# Fitting a minibinder to a core-binding domain

The surface this binder covers runs along a target helix rich in hydrophobic side chains, with loops on either side and lysines offering positive charge. The target is a core-binding (CB) domain-containing protein from Lederbergia citrea, possibly just one domain of it, and the binder is a helical protein of 67 residues.

Target sequence: MGALKEQSRYDLLLAQFQYSDLYLNEKTKRSLERIRTFLYEETDVHYLVFIRQETLIQYLQYHRSKKFNRISFIQAINDIKIFLFFLKSKKEITSIPKIDLSLQNLNLWINL

Starting binder: SPFDEEFDLDNPEVRRALIRELALAIIAERGKGYSPEELEAFIEEVAAAYAEEAGEDREEVLRLIRQ

In silico complex, binder last:
Amino acid sequence: MGALKEQSRYDLLLAQFQYSDLYLNEKTKRSLERIRTFLYEETDVHYLVFIRQETLIQYLQYHRSKKFNRISFIQAINDIKIFLFFLKSKKEITSIPKIDLSLQNLNLWINL
Amino acid sequence: SPFDEEFDLDNPEVRRALIRELALAIIAERGKGYSPEELEAFIEEVAAAYAEEAGEDREEVLRLIRQ
Repeated sequence: MGALKEQSRYDLLLAQFQYSDLYLNEKTKRSLERIRTFLYEETDVHYLVFIRQETLIQYLQYHRSKKFNRISFIQAINDIKIFLFFLKSKKEITSIPKIDLSLQNLNLWINL
Repeated sequence: SPFDEEFDLDNPEVRRALIRELALAIIAERGKGYSPEELEAFIEEVAAAYAEEAGEDREEVLRLIRQ
């Protein structure tokens, strides 16, 4: 039961991360896949339309706290920018969250 | 694709624009109420930290912030 529900959420997220018609290079695809993996593994998100700024901040915190396979702060922010631009390409997404660059969470990486 | 060009971190112009945006945001938020001397010291601190994190030259980051 639980494993079947997780597979369904996995399939729902995968279906929403369709971008073959956008002709993306491998770096851009990898950025989107890092976010899809994060949403599946670290959140309970089922539908992209419900993502809010808090989830994007959680993405930054997640990568800051990793001990292995860390990406740079600049890459993590760029992943979010790519993801938000990807959301703009989807007709079913009616509200695009913004990330407030003035938030305390930006200095989590730099500790200023 | 426009995605690839606008967000290509291997392009120095894209990378520098992003660093400038992030540095200015934290200076604007955390620099509120600083004296001119405190703000200048904070700007120097921000430039050093972002240059190290981004692998950029500190003086270049300062130039970007002061544009």

The structures and binding effects described here are model predictions, and experiments might show something different. Every mutation is in the binder, and each mutant is compared with the parent, meaning the best design so far.

## Contacts across the binder's helices

The first mutant combines E6M, E21Y and V46T. In the parent, Glu6 grazes target Phe85, Glu21 forms a salt bridge with target Lys81 and rests against Leu101, and Val46 meets target Leu112. Grafting these onto the parent greatly loosens its predicted grip. No reliable bound arrangement emerges. Losing the salt bridge could be costly, but the mutations cannot be judged separately.

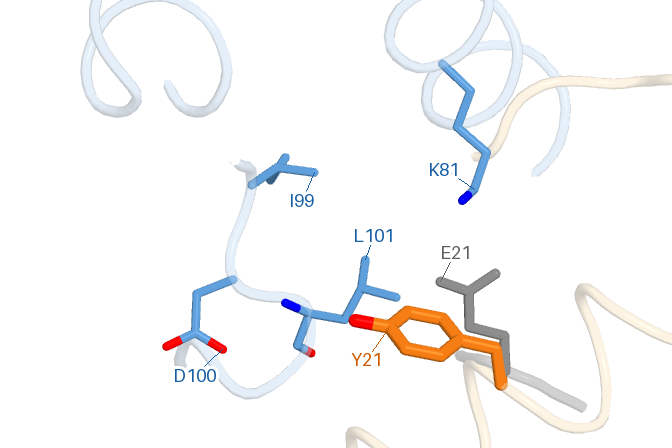
E21Y is overlaid on the parent's pose near target Lys81 and Leu101, with the old side chain gray, the new one orange and target residues blue. In every panel, a dashed line is a polar contact in that particular model; the text goes by what most predictions agree on, which may be fewer bonds.

Next come L9H, R30T and E53M. Binder Leu9 lies against target Ile74, Gln75 and Asn78, Arg30 hydrogen-bonds to the target backbone at Leu112, and Glu53 touches target Phe73 and Ile110. Taken together, they appear to disfavor binding strongly in the model. The placement is again uncertain, so contacts cannot tell us why.

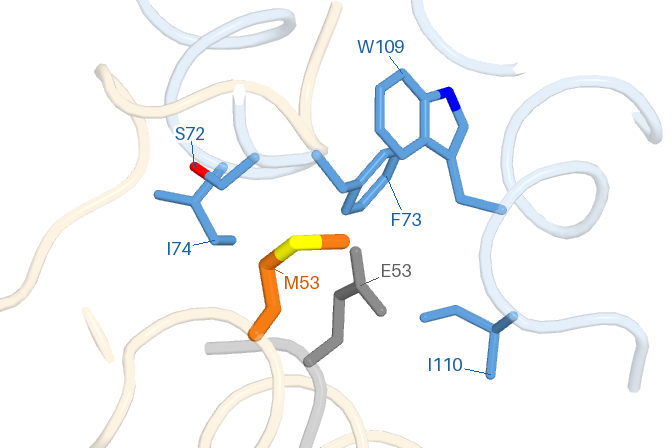
E53M is overlaid on the parent's pose near target Phe73 and Ile110.

F3I changes a first-helix ring that spans target Leu22, Leu24, Thr28, Phe85 and Phe86. Predicted affinity following F3I turns out higher, and this mutant becomes the parent. Ile3 touches a smaller patch made of target Leu24, Ile82 and Phe85. A compact, branched side chain may simply seat better here.

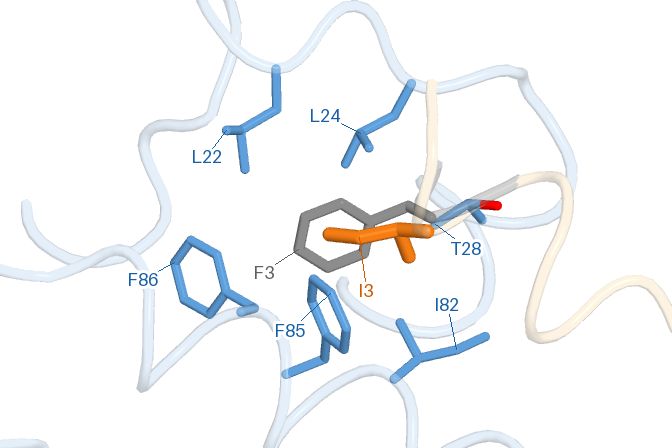
F3I is shown with target Leu24, Ile82 and Phe85.

E45R reverses the charge of a third-helix residue that only brushes target Leu112. Grafting it onto the parent improves the modelled grip, so it is carried forward. Arg45 is just as peripheral, while binder Ile3 loses target Ile82 and binder Ala49 loses Leu112. The contacts do not explain the gain.

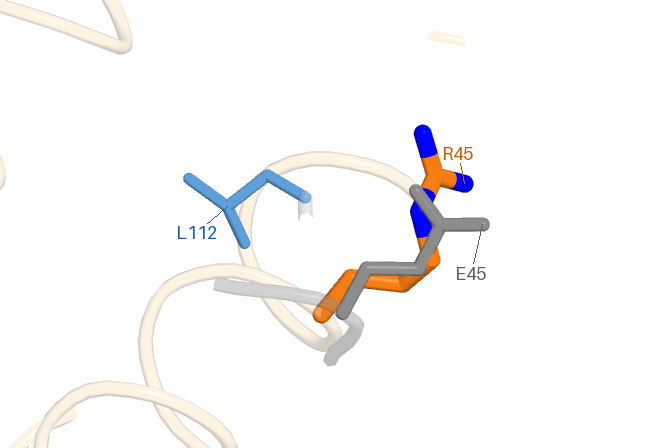
E45R is shown beside target Leu112.

D4P, A25K and R30L arrive together. Binder Asp4 sits against target Leu24 and Asn25, hydrogen-bonding to the Asn25 backbone and to Thr28. Binder Ala25 meets target Leu101 and Ser102, and Arg30 now touches target Asn107. As a set, they are predicted to disfavor binding heavily. Pro4 makes no lasting contact, Lys25 just reaches target Leu101, and Leu30 meets target Leu103. Losing the aspartate's hydrogen bonds is one plausible cause.

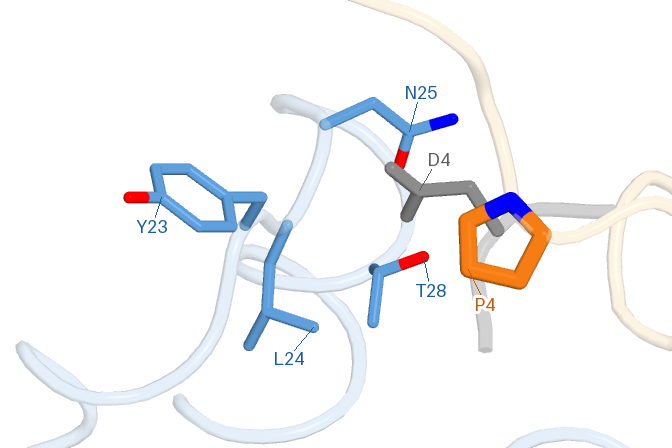
D4P is shown with target Leu24, Asn25 and Thr28.

## Around target Ile74 and Phe85

Another mutant carries E6M, A54V and R63A. Binder Glu6 and Ala54 lightly touch target Phe85 and Ile74 respectively, while Arg63 has no stable partner on the target. Computed affinity turns out about the same, and the parent stays. Met6 settles against Phe85, Val54 settles against Ile74, and Ala63 remains out of contact. A neutral total could hide opposing effects.

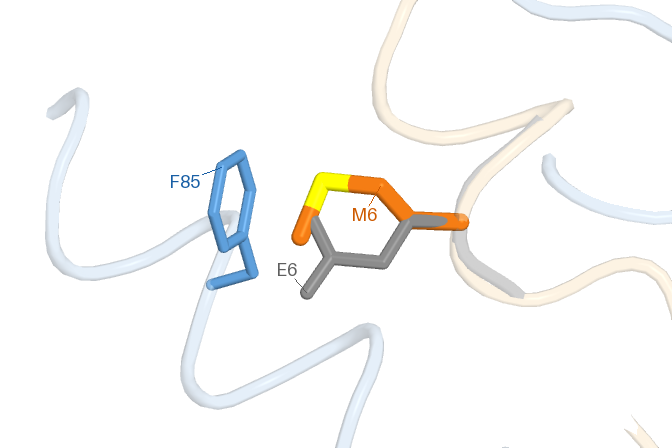
E6M is shown beside target Phe85.

A54V alone enlarges the alanine that skims target Ile74. Grafting it onto the parent loosens the predicted grip. Yet Val54 makes firmer contact with Ile74, binder Ile3 gains target Thr28, and binder Leu22 gains target Phe73. Valine's poor helix-forming tendency may outweigh those additions. The result also suggests that E6M or R63A offsets it in the preceding mutant.

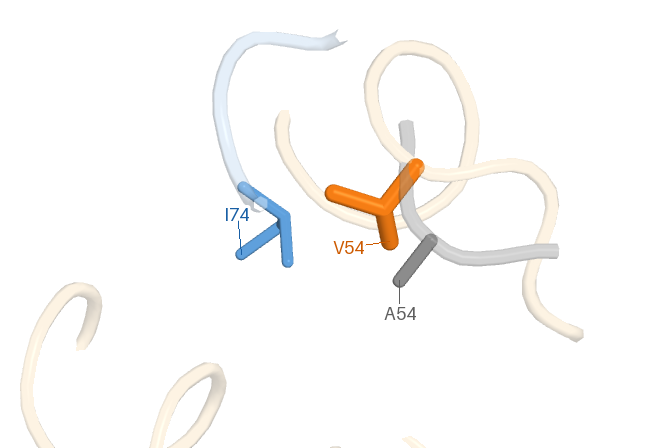
A54V is shown beside target Ile74.

L22V shortens the binder leucine resting on target Ile77 and Leu101. Taken on its own, it appears to disfavor binding in the model. Val22 only grazes target Phe73, Ile74, Ile77 and Leu101, and although other contacts form, binder Glu53 loses target Ile110. Leucine's reach probably helps fill this hydrophobic patch.

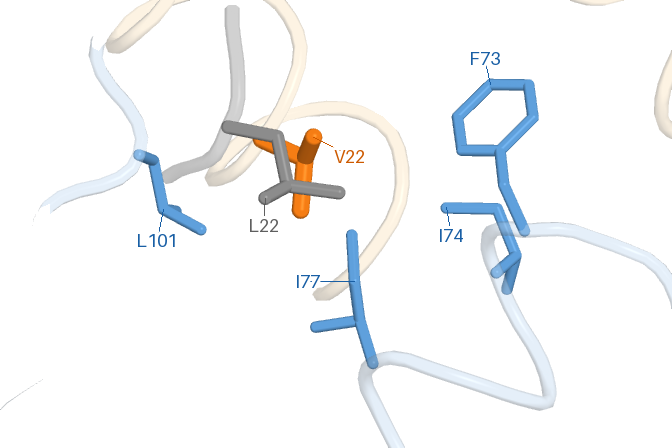
L22V is shown among target Phe73, Ile74, Ile77 and Leu101.

I3L, D10N and L22F alter separate sites. Binder Ile3 contacts target Leu24 and Phe85, Asp10 forms a salt bridge with target Lys27, and binder Leu22 meets target Ile77 and Leu101. Predicted affinity turns out far lower, with no dependable docking position. Removing a charge and adding a bulky ring are both possible causes.

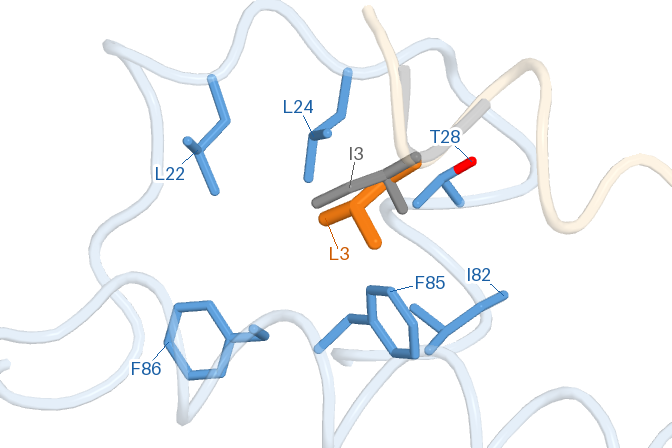
I3L is shown near target Leu24, Ile82 and Phe85.

L18F places a ring where binder Leu18 lies against target Ile77 and Lys81. Grafting it onto the parent sharply loosens the computed grip. Phe18 retains those neighbors and adds target Ile74 and Asn78. A rigid ring may crowd the two helices where they meet, so touching more of the target need not mean fitting it better.

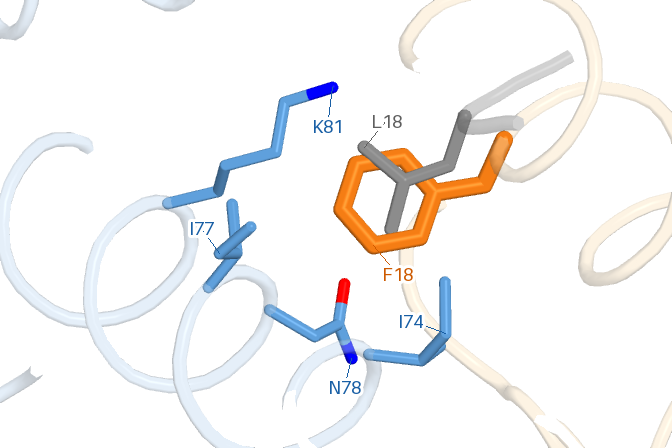
L18F is shown with target Ile74, Ile77, Asn78 and Lys81.

## The target's Leu24 loop and Phe73 edge

I3L by itself swaps the isoleucine touching target Leu24 and Phe85 for its isomer. In isolation, it is predicted to disfavor binding. Leu3 keeps both partners and adds target Ile82, so lost contact is no explanation. With isoleucine preferred to both leucine and phenylalanine, branching close to the backbone may be what suits this site.

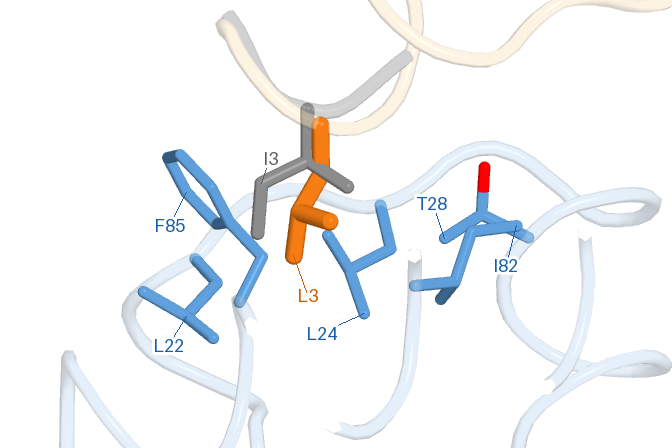
I3L is shown with target Leu24, Ile82 and Phe85.

The next mutant has D4L, L18N and A25E. Binder Asp4 hydrogen-bonds to target Asn25 and Thr28, Leu18 contacts target Ile77 and Lys81, and Ala25 contacts target Leu101 and Ser102. Modelled affinity turns out much lower, and no convincing complex forms. Each mutation plausibly mismatches its site, putting a hydrocarbon where hydrogen bonds form or a polar group against hydrophobic surface.

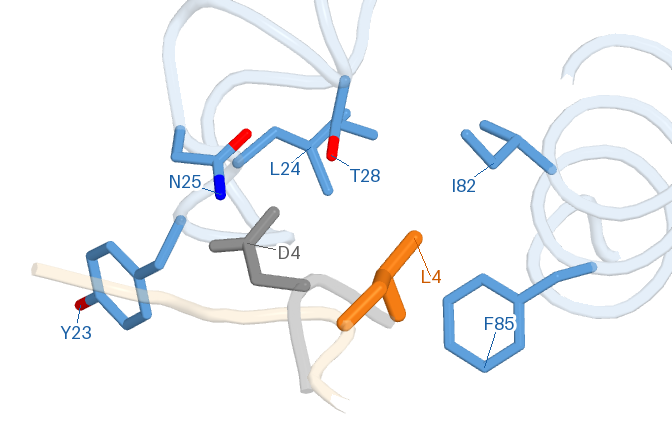
D4L is shown near target Leu24, Asn25 and Thr28.

E6M returns alongside Y50L and E53D. Binder Glu6 brushes target Phe85, while Tyr50 and Glu53 both contact target Phe73 and Ile110, with Glu53 also hydrogen-bonding to the Phe73 backbone. Grafting these onto the parent improves its predicted grip, and all three are kept. Met6 rests on Phe85, and Leu50 lightly touches target Phe73, Ile74 and Ile110. Asp53 nestles against target Ser72 and Phe73 and hydrogen-bonds to the backbone of both Phe73 and Ile74. It may cap the start of that helix, where exposed amide groups welcome a carboxylate, though no mutation can claim the gain alone.

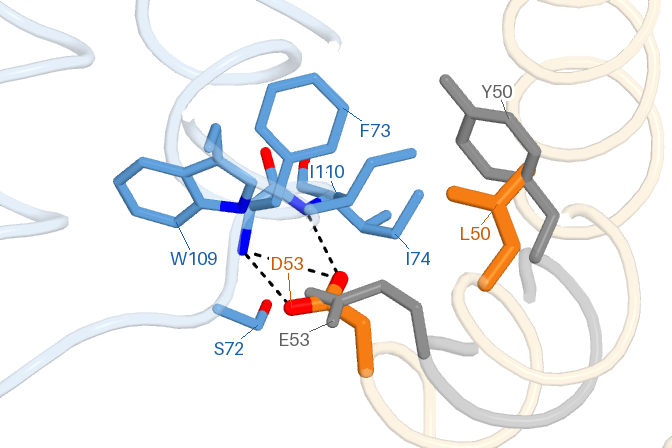
E53D and Y50L are shown with target Ser72, Phe73, Ile74 and Ile110.

A54V is now tested in this parent, where Ala54 still only skims target Ile74. Taken on its own, it again appears to disfavor predicted binding. Val54 presses against Ile74, while binder Leu9 loses its contact with that residue. Across both backgrounds, alanine's small size and helical preference seem the better match.

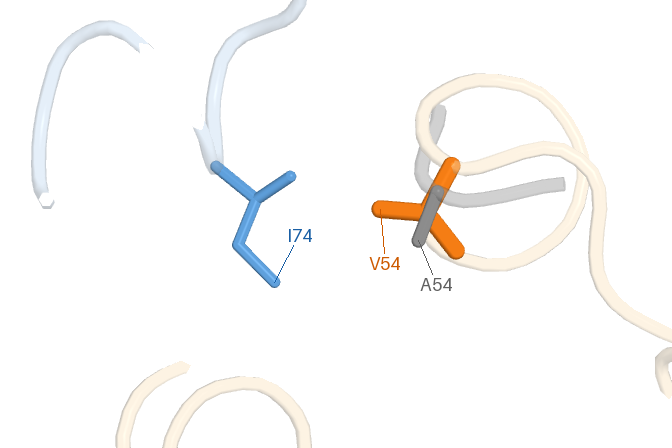
A54V is shown next to target Ile74.

L9T, E29T and D53S follow. Binder Leu9 covers target Ile74, Gln75 and Asn78, Glu29 touches target Ser102, and Asp53 bonds to the target backbone at Phe73 and Ile74. Computed affinity turns out far lower. Thr9 retains only Asn78, Thr29 still touches Ser102, and Ser53 meets Phe73 without the hydrogen bonds. Weakened attachment on both sides of target Ile74 is a likely contributor.

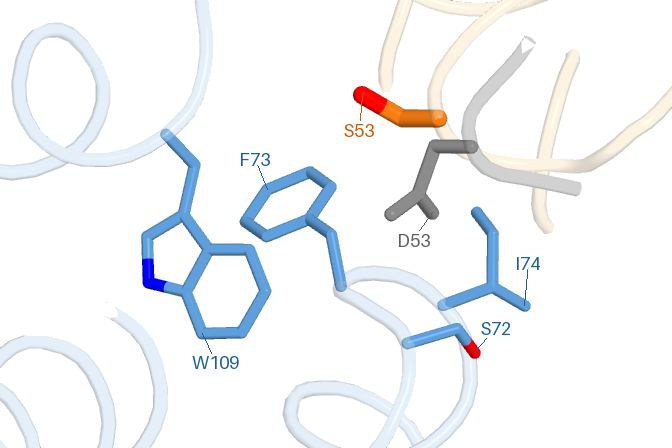
D53S is shown with target Ser72, Phe73 and Ile74.

## The binder's first helix and its partners

D4I comes with F42Y and R45T. Binder Asp4 holds target Asn25 and Thr28 through hydrogen bonds, whereas Phe42 and Arg45 just brush target Leu112. Grafting these onto the parent greatly loosens the modelled grip. Ile4 touches only Asn25, Tyr42 grazes target Ile110, Thr45 stays marginal, and binder Met6 loses target Phe85. The missing hydrogen bonds are suspect, though the predicted benefit of Arg45 may also be lost.

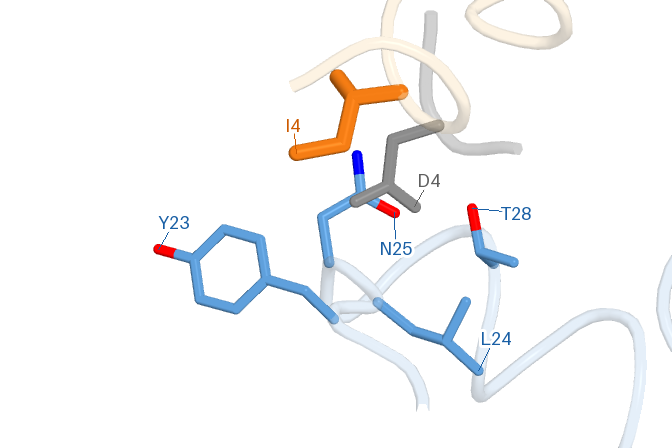
D4I is shown with target Leu24, Asn25 and Thr28.

I3F, M6P and F7P all change the first helix. Binder Ile3 meets target Leu24 and Phe85, and Met6 shares Phe85. Binder Phe7 lies against target Lys81, Ile82 and Phe85, with its backbone hydrogen-bonded to Asn78. Together, the mutations are predicted to disfavor binding strongly. Phe3 only grazes Phe85, Pro6 touches target Thr28 and Phe85, and Pro7 keeps just Ile82. Binder Asp4 also loses target Leu24 and Asn25. Consecutive prolines probably distort the helix that positions these residues.

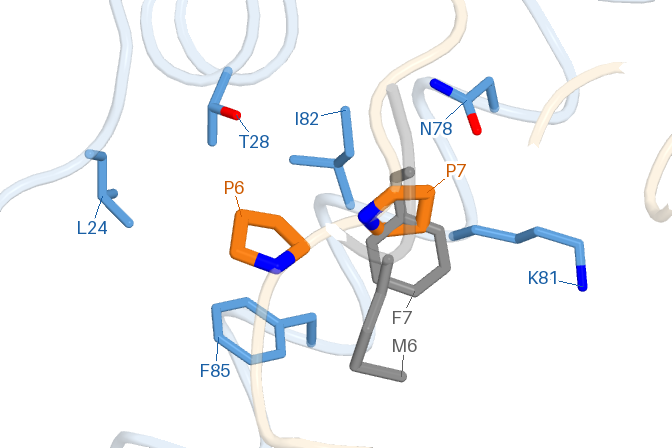
F7P and M6P are shown with target Thr28, Asn78, Ile82 and Phe85.

I3W, F7Y and L18N change the isoleucine on target Leu24 and Phe85, the phenylalanine on target Lys81, Ile82 and Phe85, and the leucine now on target Ile74, Asn78 and Lys81. Predicted affinity turns out much lower. Trp3 spreads onto target Thr28, Ile82 and Phe86, Tyr7 largely preserves the old contacts, and Asn18 keeps only a hydrogen bond to Lys81. Binder Asp4 trades its original hydrogen bonds for a different one to target Asn25. Crowding near Asp4 and lost hydrophobic contact at position 18 could both matter.

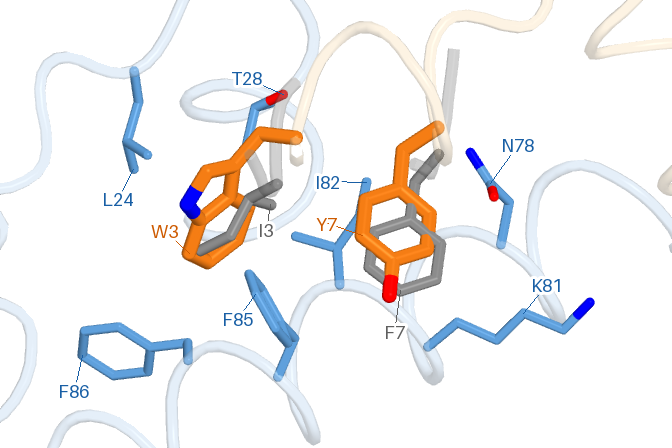
I3W and F7Y are shown with target Leu24, Thr28, Ile82 and Phe85.

## What this surface wants from a binder

The best design carries F3I, E6M, E45R, Y50L and E53D. It is predicted to bind far better than the starting design, with a confidently modelled interface.

Final binder: SPIDEMFDLDNPEVRRALIRELALAIIAERGKGYSPEELEAFIERVAAALAEDAGEDREEVLRLIRQ

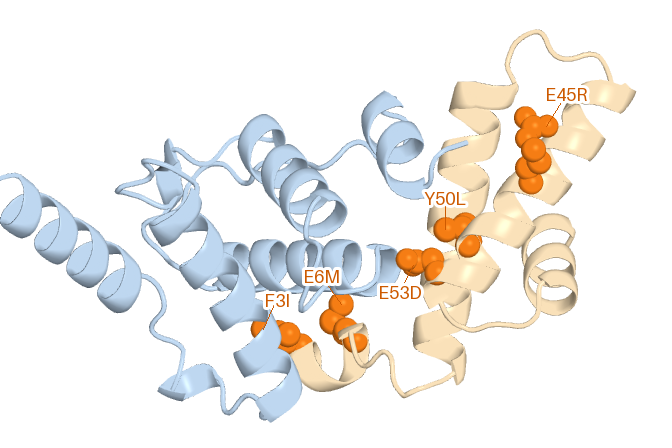
The final complex shows the target in pale blue and the binder in pale orange, with orange spheres marking side chains that differ from the start.

The predictions favor hydrophobic side chains of well-matched size. Binder Ile3 and Phe7, joined by Met6, gather around target Phe85, while binder Leu9, Leu18 and Leu22 cover the stretch from Ile74 to Lys81. Single mutations support isoleucine at position 3, leucine at 18 and 22, and alanine at 54. They also support Arg45, for reasons that remain unclear.

Around this core, the favored design places acidic side chains. Binder Asp4 bonds to target Asn25 and Thr28, Asp53 bonds to the target backbone at Phe73 and Ile74, Asp8 and Asp10 pair with target Lys27, and Glu21 pairs with target Lys81. Their individual importance is less certain, since none is mutated alone.

The predictions argue against a ring at binder position 18, valine at 22 or 54, and leucine or phenylalanine at 3. More tentatively, they discourage prolines in the first helix and the removal of those acidic anchors. Extra contact alone is a poor guide here, and the predictions favor side chains whose shape and polarity fit their sites.